Side-chain replacements in a nanobody against an excisionase-family protein

The target is an excisionase-family DNA binding domain-containing protein from Brevibacterium.

Target sequence: MSDSPMRPRAYSTTDAAKYLGISRHTLEAWRVQGRGPAYRRLGTGHAARAMYLVEDLDSWIDSLETVGGGR

Starting nanobody, numbered sequentially: QVQLQESGGGLVQPGGSLRLSCAASGRTVSGLGMSWFRQAPGKEREFVAVANAGGGSTFYADSVQGRFTVSRDDAKNTVYLQMNSLKPEDTAVYYCAIIDIDSSGRVYIYWGQGTQVTVSA

Here is the predicted structure of the unmutated complex.
Amino acid sequence: MSDSPMRPRAYSTTDAAKYLGISRHTLEAWRVQGRGPAYRRLGTGHAARAMYLVEDLDSWIDSLETVGGGR
Amino acid sequence: QVQLQESGGGLVQPGGSLRLSCAASGRTVSGLGMSWFRQAPGKEREFVAVANAGGGSTFYADSVQGRFTVSRDDAKNTVYLQMNSLKPEDTAVYYCAIIDIDSSGRVYIYWGQGTQVTVSA
Repeated sequence: MSDSPMRPRAYSTTDAAKYLGISRHTLEAWRVQGRGPAYRRLGTGHAARAMYLVEDLDSWIDSLETVGGGR
Repeated sequence: QVQLQESGGGLVQPGGSLRLSCAASGRTVSGLGMSWFRQAPGKEREFVAVANAGGGSTFYADSVQGRFTVSRDDAKNTVYLQMNSLKPEDTAVYYCAIIDIDSSGRVYIYWGQGTQVTVSA
């Protein structure tokens, strides 16, 4: 059995916002407000960077309230 | 308030091409990202691609990078997905989606009804 490196893809705030189809400013504001997708901090202090795992982005999308759409 | 309608699906041989369209109605969506997702039988829905707003960037899942191209025509309130070099693994119902934020700050996702893409010999 290979332990294939099933590494979670991780995106910067800029790329996560692109992935979600929203502005970077919106995603940054959500972090300050304590809402939006889960993220991780990489580093310490004010140099820490938010990183978003694809799994967490997808889970958040799946949690959103659907309006209209498929029948 | 936004209604999304996909079209352009069909049966195609491996290596073939299809172009999907998603027309939005109810309001102008030029300020919103327009995304494609797909769901194969027995599998979870997965992200495919997004065309971001305002001349923004495109972004693709690894499995389709280099083969699929997303574009938008804001004058027609429409997003497109050009699918080239199709593989049997691309067989799925393809959904258009928009993440939107209402005036109260609540976040919603609008889904289309889906269009079937089948890739088989």

All structures and binding effects here are computed predictions, not experimental measurements.

Q: Binder G33 in CDR1 shares a backbone hydrogen bond with target G21, while F59 in CDR2 rests against target Y11, D15, K18 and Y19. What do G33S and F59G do?

A: The modelled interface deteriorates sharply, and the nanobody cannot be placed reliably. Losing the broad phenyl ring is a plausible cause, though serine may contribute.

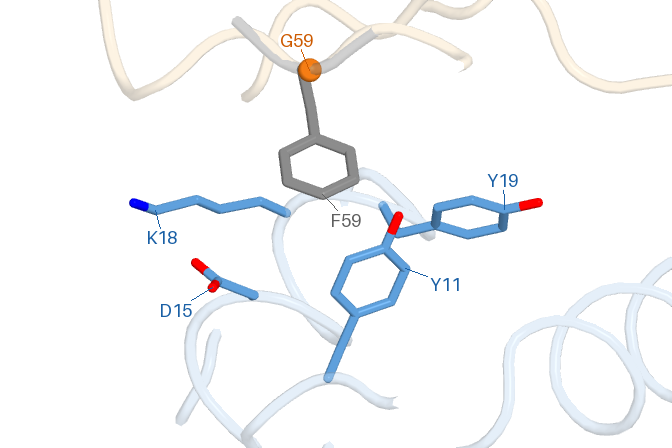
F59G overlaid on the earlier pose beside target Y11, D15, K18 and Y19, with the old residue gray, the new orange and the target blue. Throughout, dashed lines are the polar contacts of just the one model drawn; only those that persist from model to model count as bonds in the text.

Q: Binder V50 grazes target K18 and G21, near G33's hydrogen bond. How does the starting design respond to G33Y and V50D?

A: It scores far below the original, with no dependable pose. Tyrosine may crowd the paired backbones, and partly burying aspartate could be costly.

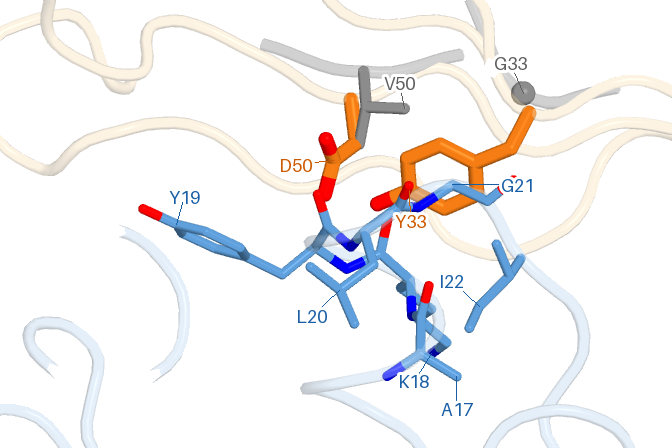
G33Y and V50D overlaid on the earlier pose, along target A17 to I22.

Q: Binder L32 has no steady contact, and Y108 in CDR3 lies against target E65 and V67. What about L32V with Y108H?

A: Predicted affinity decreases. V32 brushes target G21, H108 keeps only V67, and binder R106 loses its salt bridge to E65. The smaller ring may support that glutamate less well.

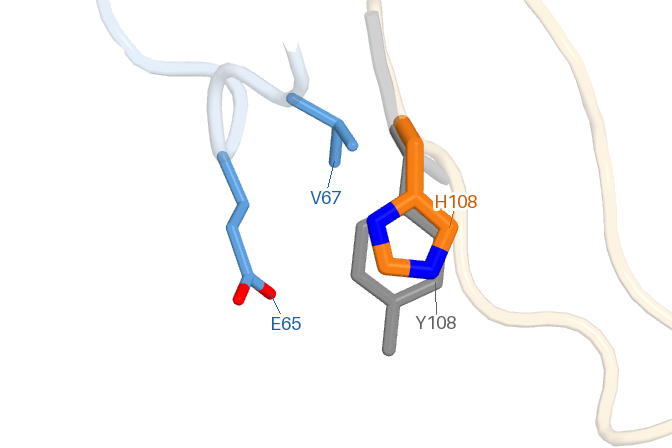
Y108H beside target E65 and V67.

Q: Binder I101 touches target W30, and G33 bonds to target G21. What follows from G33A and I101P?

A: This variant is inferior by the score. A33 touches target G21 without the hydrogen bond, and P101 meets target I22 and W30. Binder I99 gains target I61, but binder D62 loses its salt bridge to target R9. The lost polar contacts may outweigh the added packing.

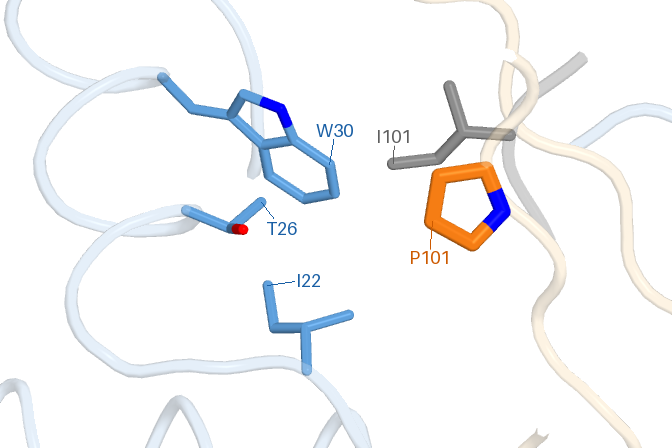
I101P among target I22, T26 and W30.

Q: Binder S57 contacts target K18, and I99 sits against target L20 and L64. How do S57D and I99P fare?

A: They are predicted to diminish binding greatly, and no trustworthy pose emerges. Proline may distort the base of CDR3 while removing isoleucine's hydrophobic fit.

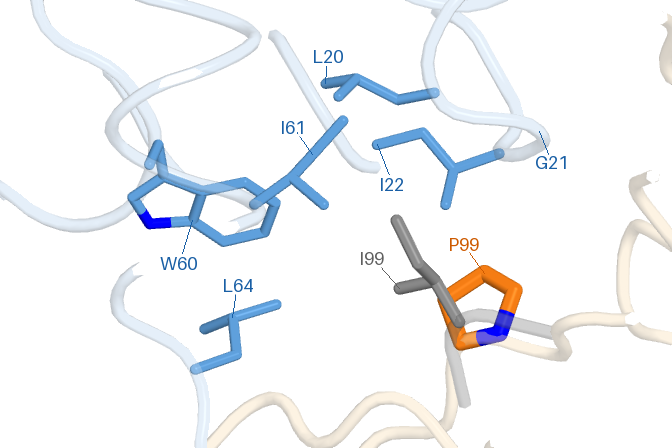
I99P near target L20, W60, I61 and L64.

Q: Binder N52 hydrogen-bonds to the backbone of target K18, and G105's backbone bonds to target R35. What comes of N52Q and G105E?

A: Predicted affinity is about unchanged, so the starting design stays. Q52 shifts to target G21 and the I22 backbone, while E105 adds a salt bridge to R35. That charge pair may gain little over hydration, or the replacements may offset each other.

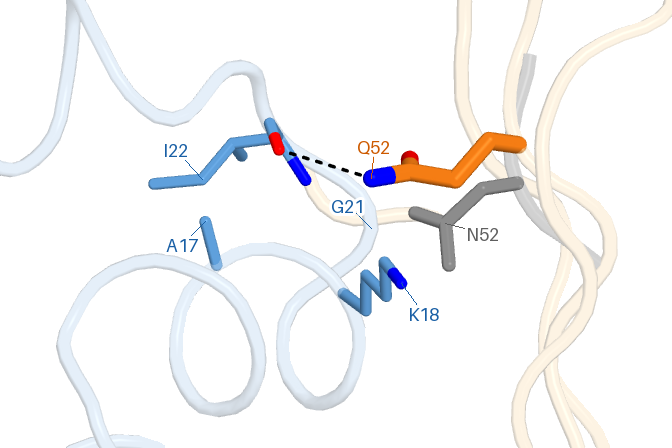
N52Q near target K18, G21 and I22.

Q: Binder V29 has no steady contact, while Y108 meets target E65 and V67. What happens with V29T and Y108R?

A: The modelled interface improves, making this the best design so far. T29 has no steady partner, R108 keeps both contacts, and binder I109 gains target T66. Arginine may suit the nearby glutamate, but it forms no salt bridge, and neither replacement is tested alone.

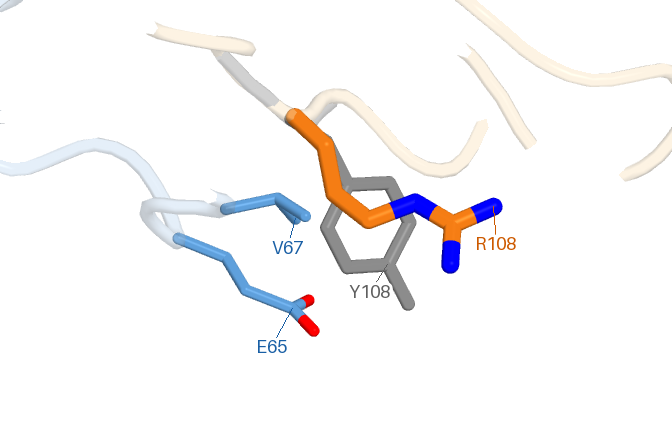
Y108R beside target E65 and V67.

Q: In this design, binder V50 lightly touches target K18, Y19 and G21, and S57 meets that same lysine. What do V50L and S57D bring?

A: Predicted affinity decreases steeply, leaving no reliable pose. Leucine may be too bulky here. S57D has now twice accompanied a large loss, despite the neighboring positive charge.

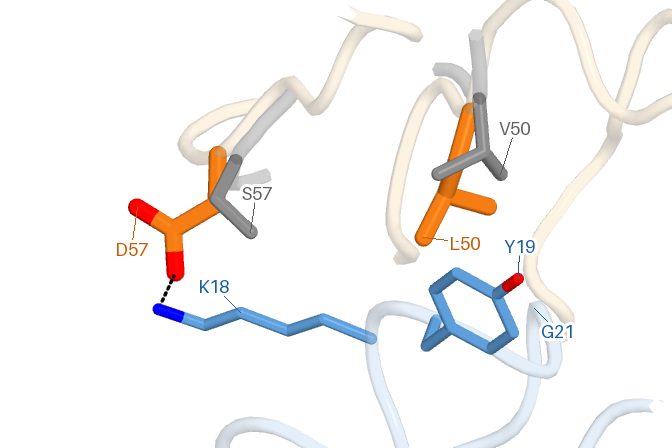
V50L and S57D near target K18, Y19 and G21.

Q: Binder I109 contacts target L64 and T66 and pairs backbones with target E65 and V67; binder L32 lacks a partner. What about L32Q and I109K?

A: The variant scores below the best design so far. Q32 skims target G21, while K109 keeps the old contacts and bonds to the backbone of target I61. The contacts do not explain the loss, though partly burying a charge might.

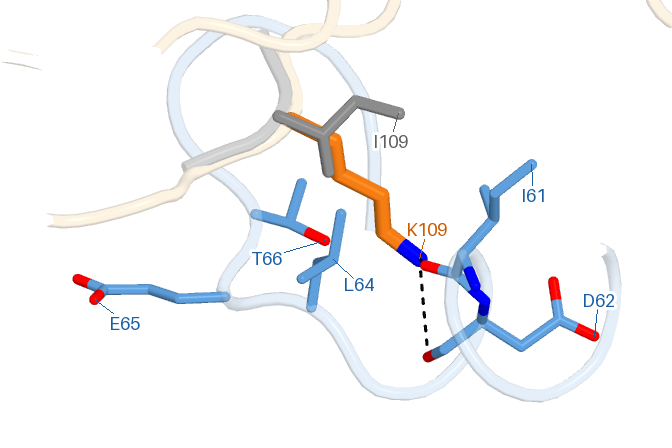
I109K among target I61, L64, E65 and T66.

Q: Binder F59 covers target Y11, D15, K18 and Y19, and G105 bonds to target R35. How does F59T combine with G105E?

A: The pair is predicted to diminish binding. E105 again forms its salt bridge, but T59 only grazes target K18. Since G105E was tolerated earlier, the missing ring is the likelier cause.

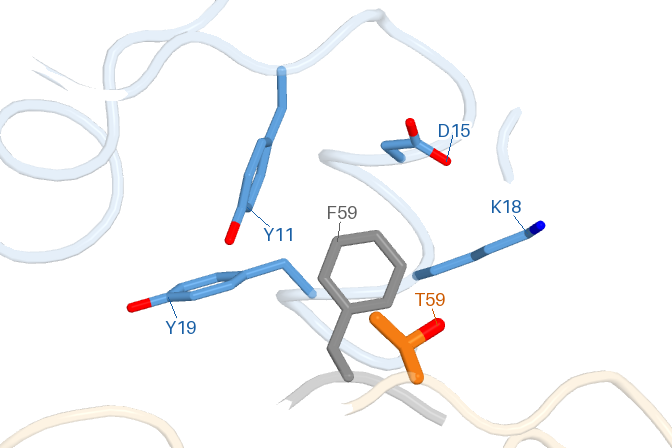
F59T beside target Y11, D15, K18 and Y19.

Q: Binder S57 touches target K18, and I101 leans on target W30. What results from S57Y and I101D?

A: The modelled interface deteriorates greatly. Y57 retains target K18, and D101 adds a hydrogen bond to W30 and a salt bridge to target R35. Binder I99 gains target W60, while I109 loses target T66. The new bonds may not repay the cost of stripping water from aspartate.

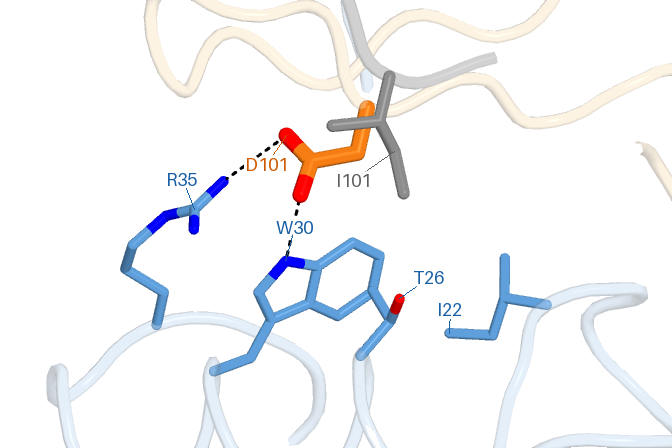
I101D near target W30 and R35.

Q: Binder F59 spans the patch around target Y19, and I109 rests on target L64 and T66. What do F59L and I109T change?

A: Predicted affinity decreases. L59 loses target D15, and T109 keeps only its backbone bonds. Binder R108 loses target V67, although I99 gains target I61. Reduced hydrophobic coverage at either replaced position could be responsible.

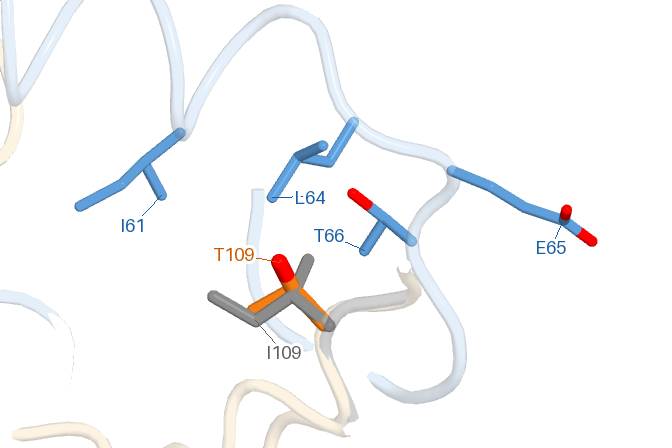
I109T beside target L64, E65 and T66.

Q: Binder L32 has no steady partner, and R108 touches target E65 and V67. What if L32N accompanies the reversal R108Y?

A: The variant scores about level and is not kept. N32 makes no steady contact, and Y108 touches the same pair. This cautions against crediting arginine alone for the earlier gain.

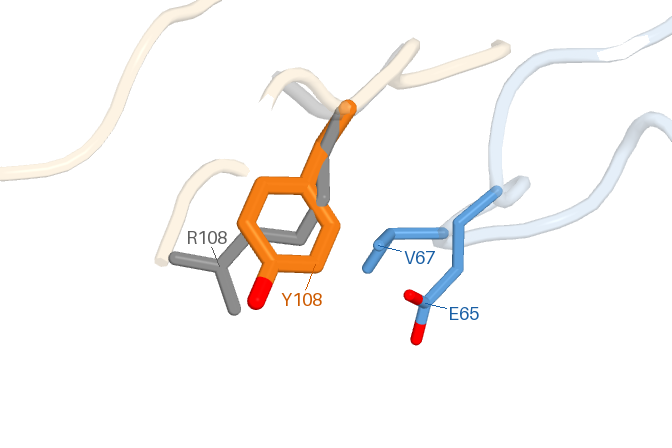
R108Y beside target E65 and V67.

Q: Binder V50 skims target K18, Y19 and G21, while Y110 rests on target V67. How do V50Y and Y110N fare?

A: The result is far inferior by the score. Y50 presses on target K18 and G21, N110 retains V67, and binder I99 gains target W60. However, binder G33 and N52 lose their hydrogen bonds, and S57 its contact, suggesting that the large ring wedges the surfaces apart.

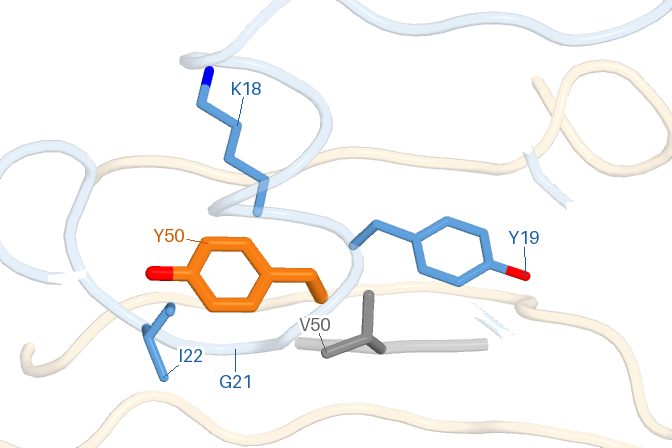
V50Y near target K18, Y19, G21 and I22.

Q: Binder G105 bonds to target R35, and I109 lies along target L64 to V67. What follows from G105W and I109F?

A: Predicted affinity decreases sharply. Both keep their backbone bonds, and F109 adds target I61, but binder R108 loses target V67. These modest shifts hardly explain the drop; either ring might introduce strain.

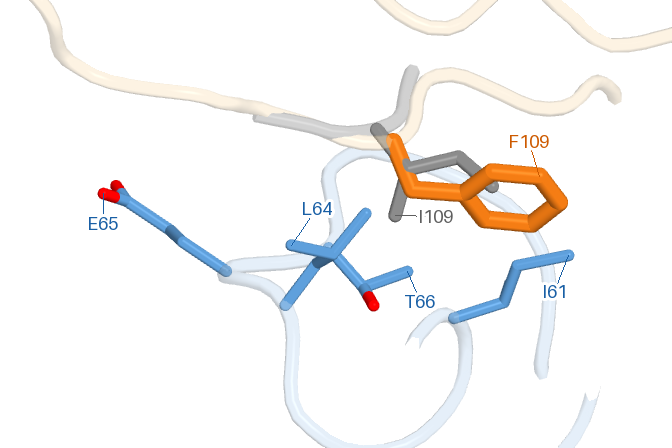
I109F among target I61, L64, E65 and T66.

Q: Binder N52 touches target K18 and bonds to its backbone, while binder L32 remains unengaged. What do L32N and N52L do?

A: They are predicted to boost binding, and both join the best design so far. N32 has no steady contact, L52 lies against target K18 and G21 without the hydrogen bond, and binder S57 loosens from K18. Nonpolar packing at 52 is the likelier benefit, since L32N appeared in a neutral variant.

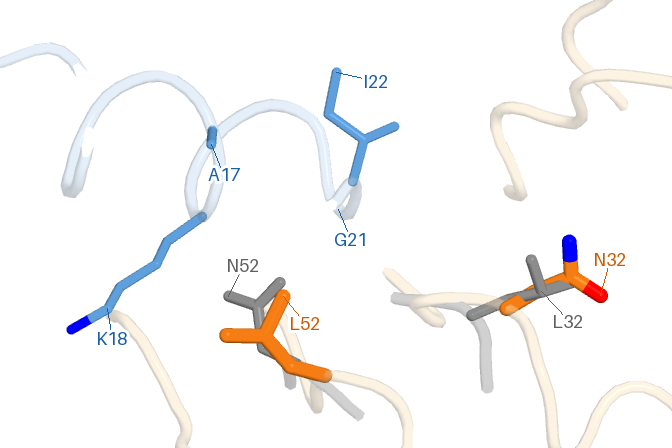
N52L and L32N with target A17, K18, G21 and I22.

Q: Binder L52 now meets target K18 and G21, and I109 meets target L64 and T66. What about L52T with I109V?

A: The modelled interface holds about steady, and the best design so far stays. T52 keeps only K18, while V109 preserves all of isoleucine's contacts. A smaller branched hydrocarbon apparently suffices at 109.

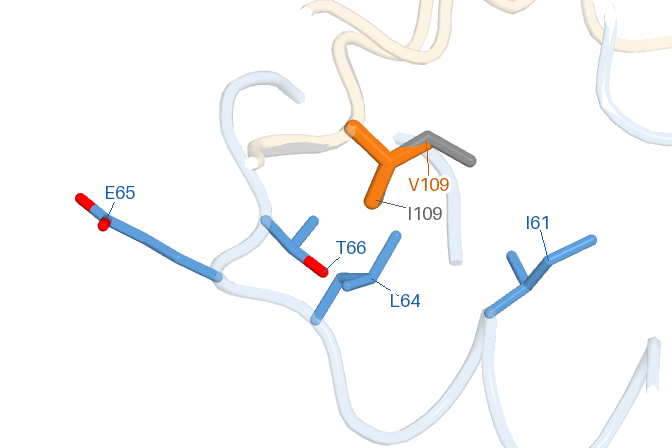
I109V beside target L64, E65 and T66.

Q: Binder S57 now just brushes target K18, and G105 still bonds to target R35. What comes of S57Y and G105Y?

A: This variant scores below the best design so far. Y57 finds no steady contact, Y105 keeps only the backbone bond, and binder R45 stops packing against target R71. The rings seem to add bulk without useful contact.

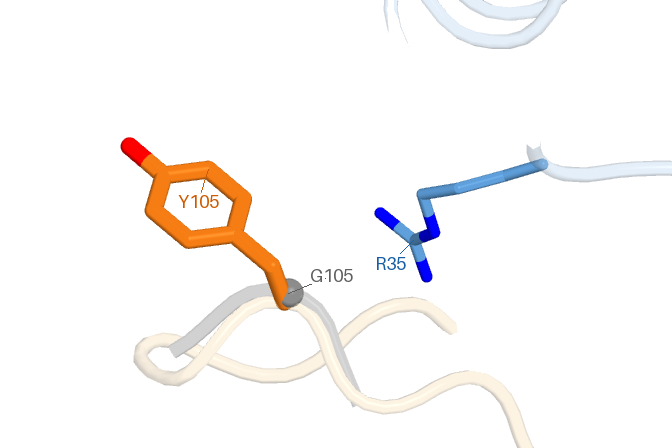
G105Y beside target R35.

The best design overall carries V29T, L32N, N52L and Y108R. It scores far above the start, and its interface is confidently predicted.

Final sequence: QVQLQESGGGLVQPGGSLRLSCAASGRTTSGNGMSWFRQAPGKEREFVAVALAGGGSTFYADSVQGRFTVSRDDAKNTVYLQMNSLKPEDTAVYYCAIIDIDSSGRVRIYWGQGTQVTVSA

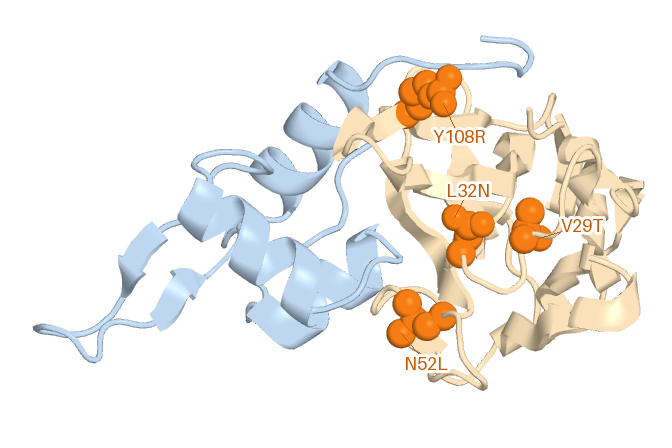
The final complex, with the target pale blue, the binder pale orange and the replaced side chains as orange spheres.

The predictions favor a hydrophobic CDR3 anchored by backbone bonds. Binder I99, I101 and V107 together cover target L20, W30, W60, I61 and L64. Isoleucine or valine at 109 pairs backbones with target E65 and V67, while binder R106 forms a salt bridge to E65, and position 108 accepts arginine or tyrosine. Framework F37, R45, F47 and W111 add contacts that no variant tests.

Around target K18 to G21, the predictions favor phenylalanine at binder position 59, glycine at 33, valine at 50, and leucine or threonine at 52. They disfavor proline at 99 or 101, charge at 101 or 109, aspartate at 57, and large rings at 50, 57 or 105. Because the replacements come in pairs, these preferences remain inferences, but added polar bonds repeatedly fail to raise predicted affinity.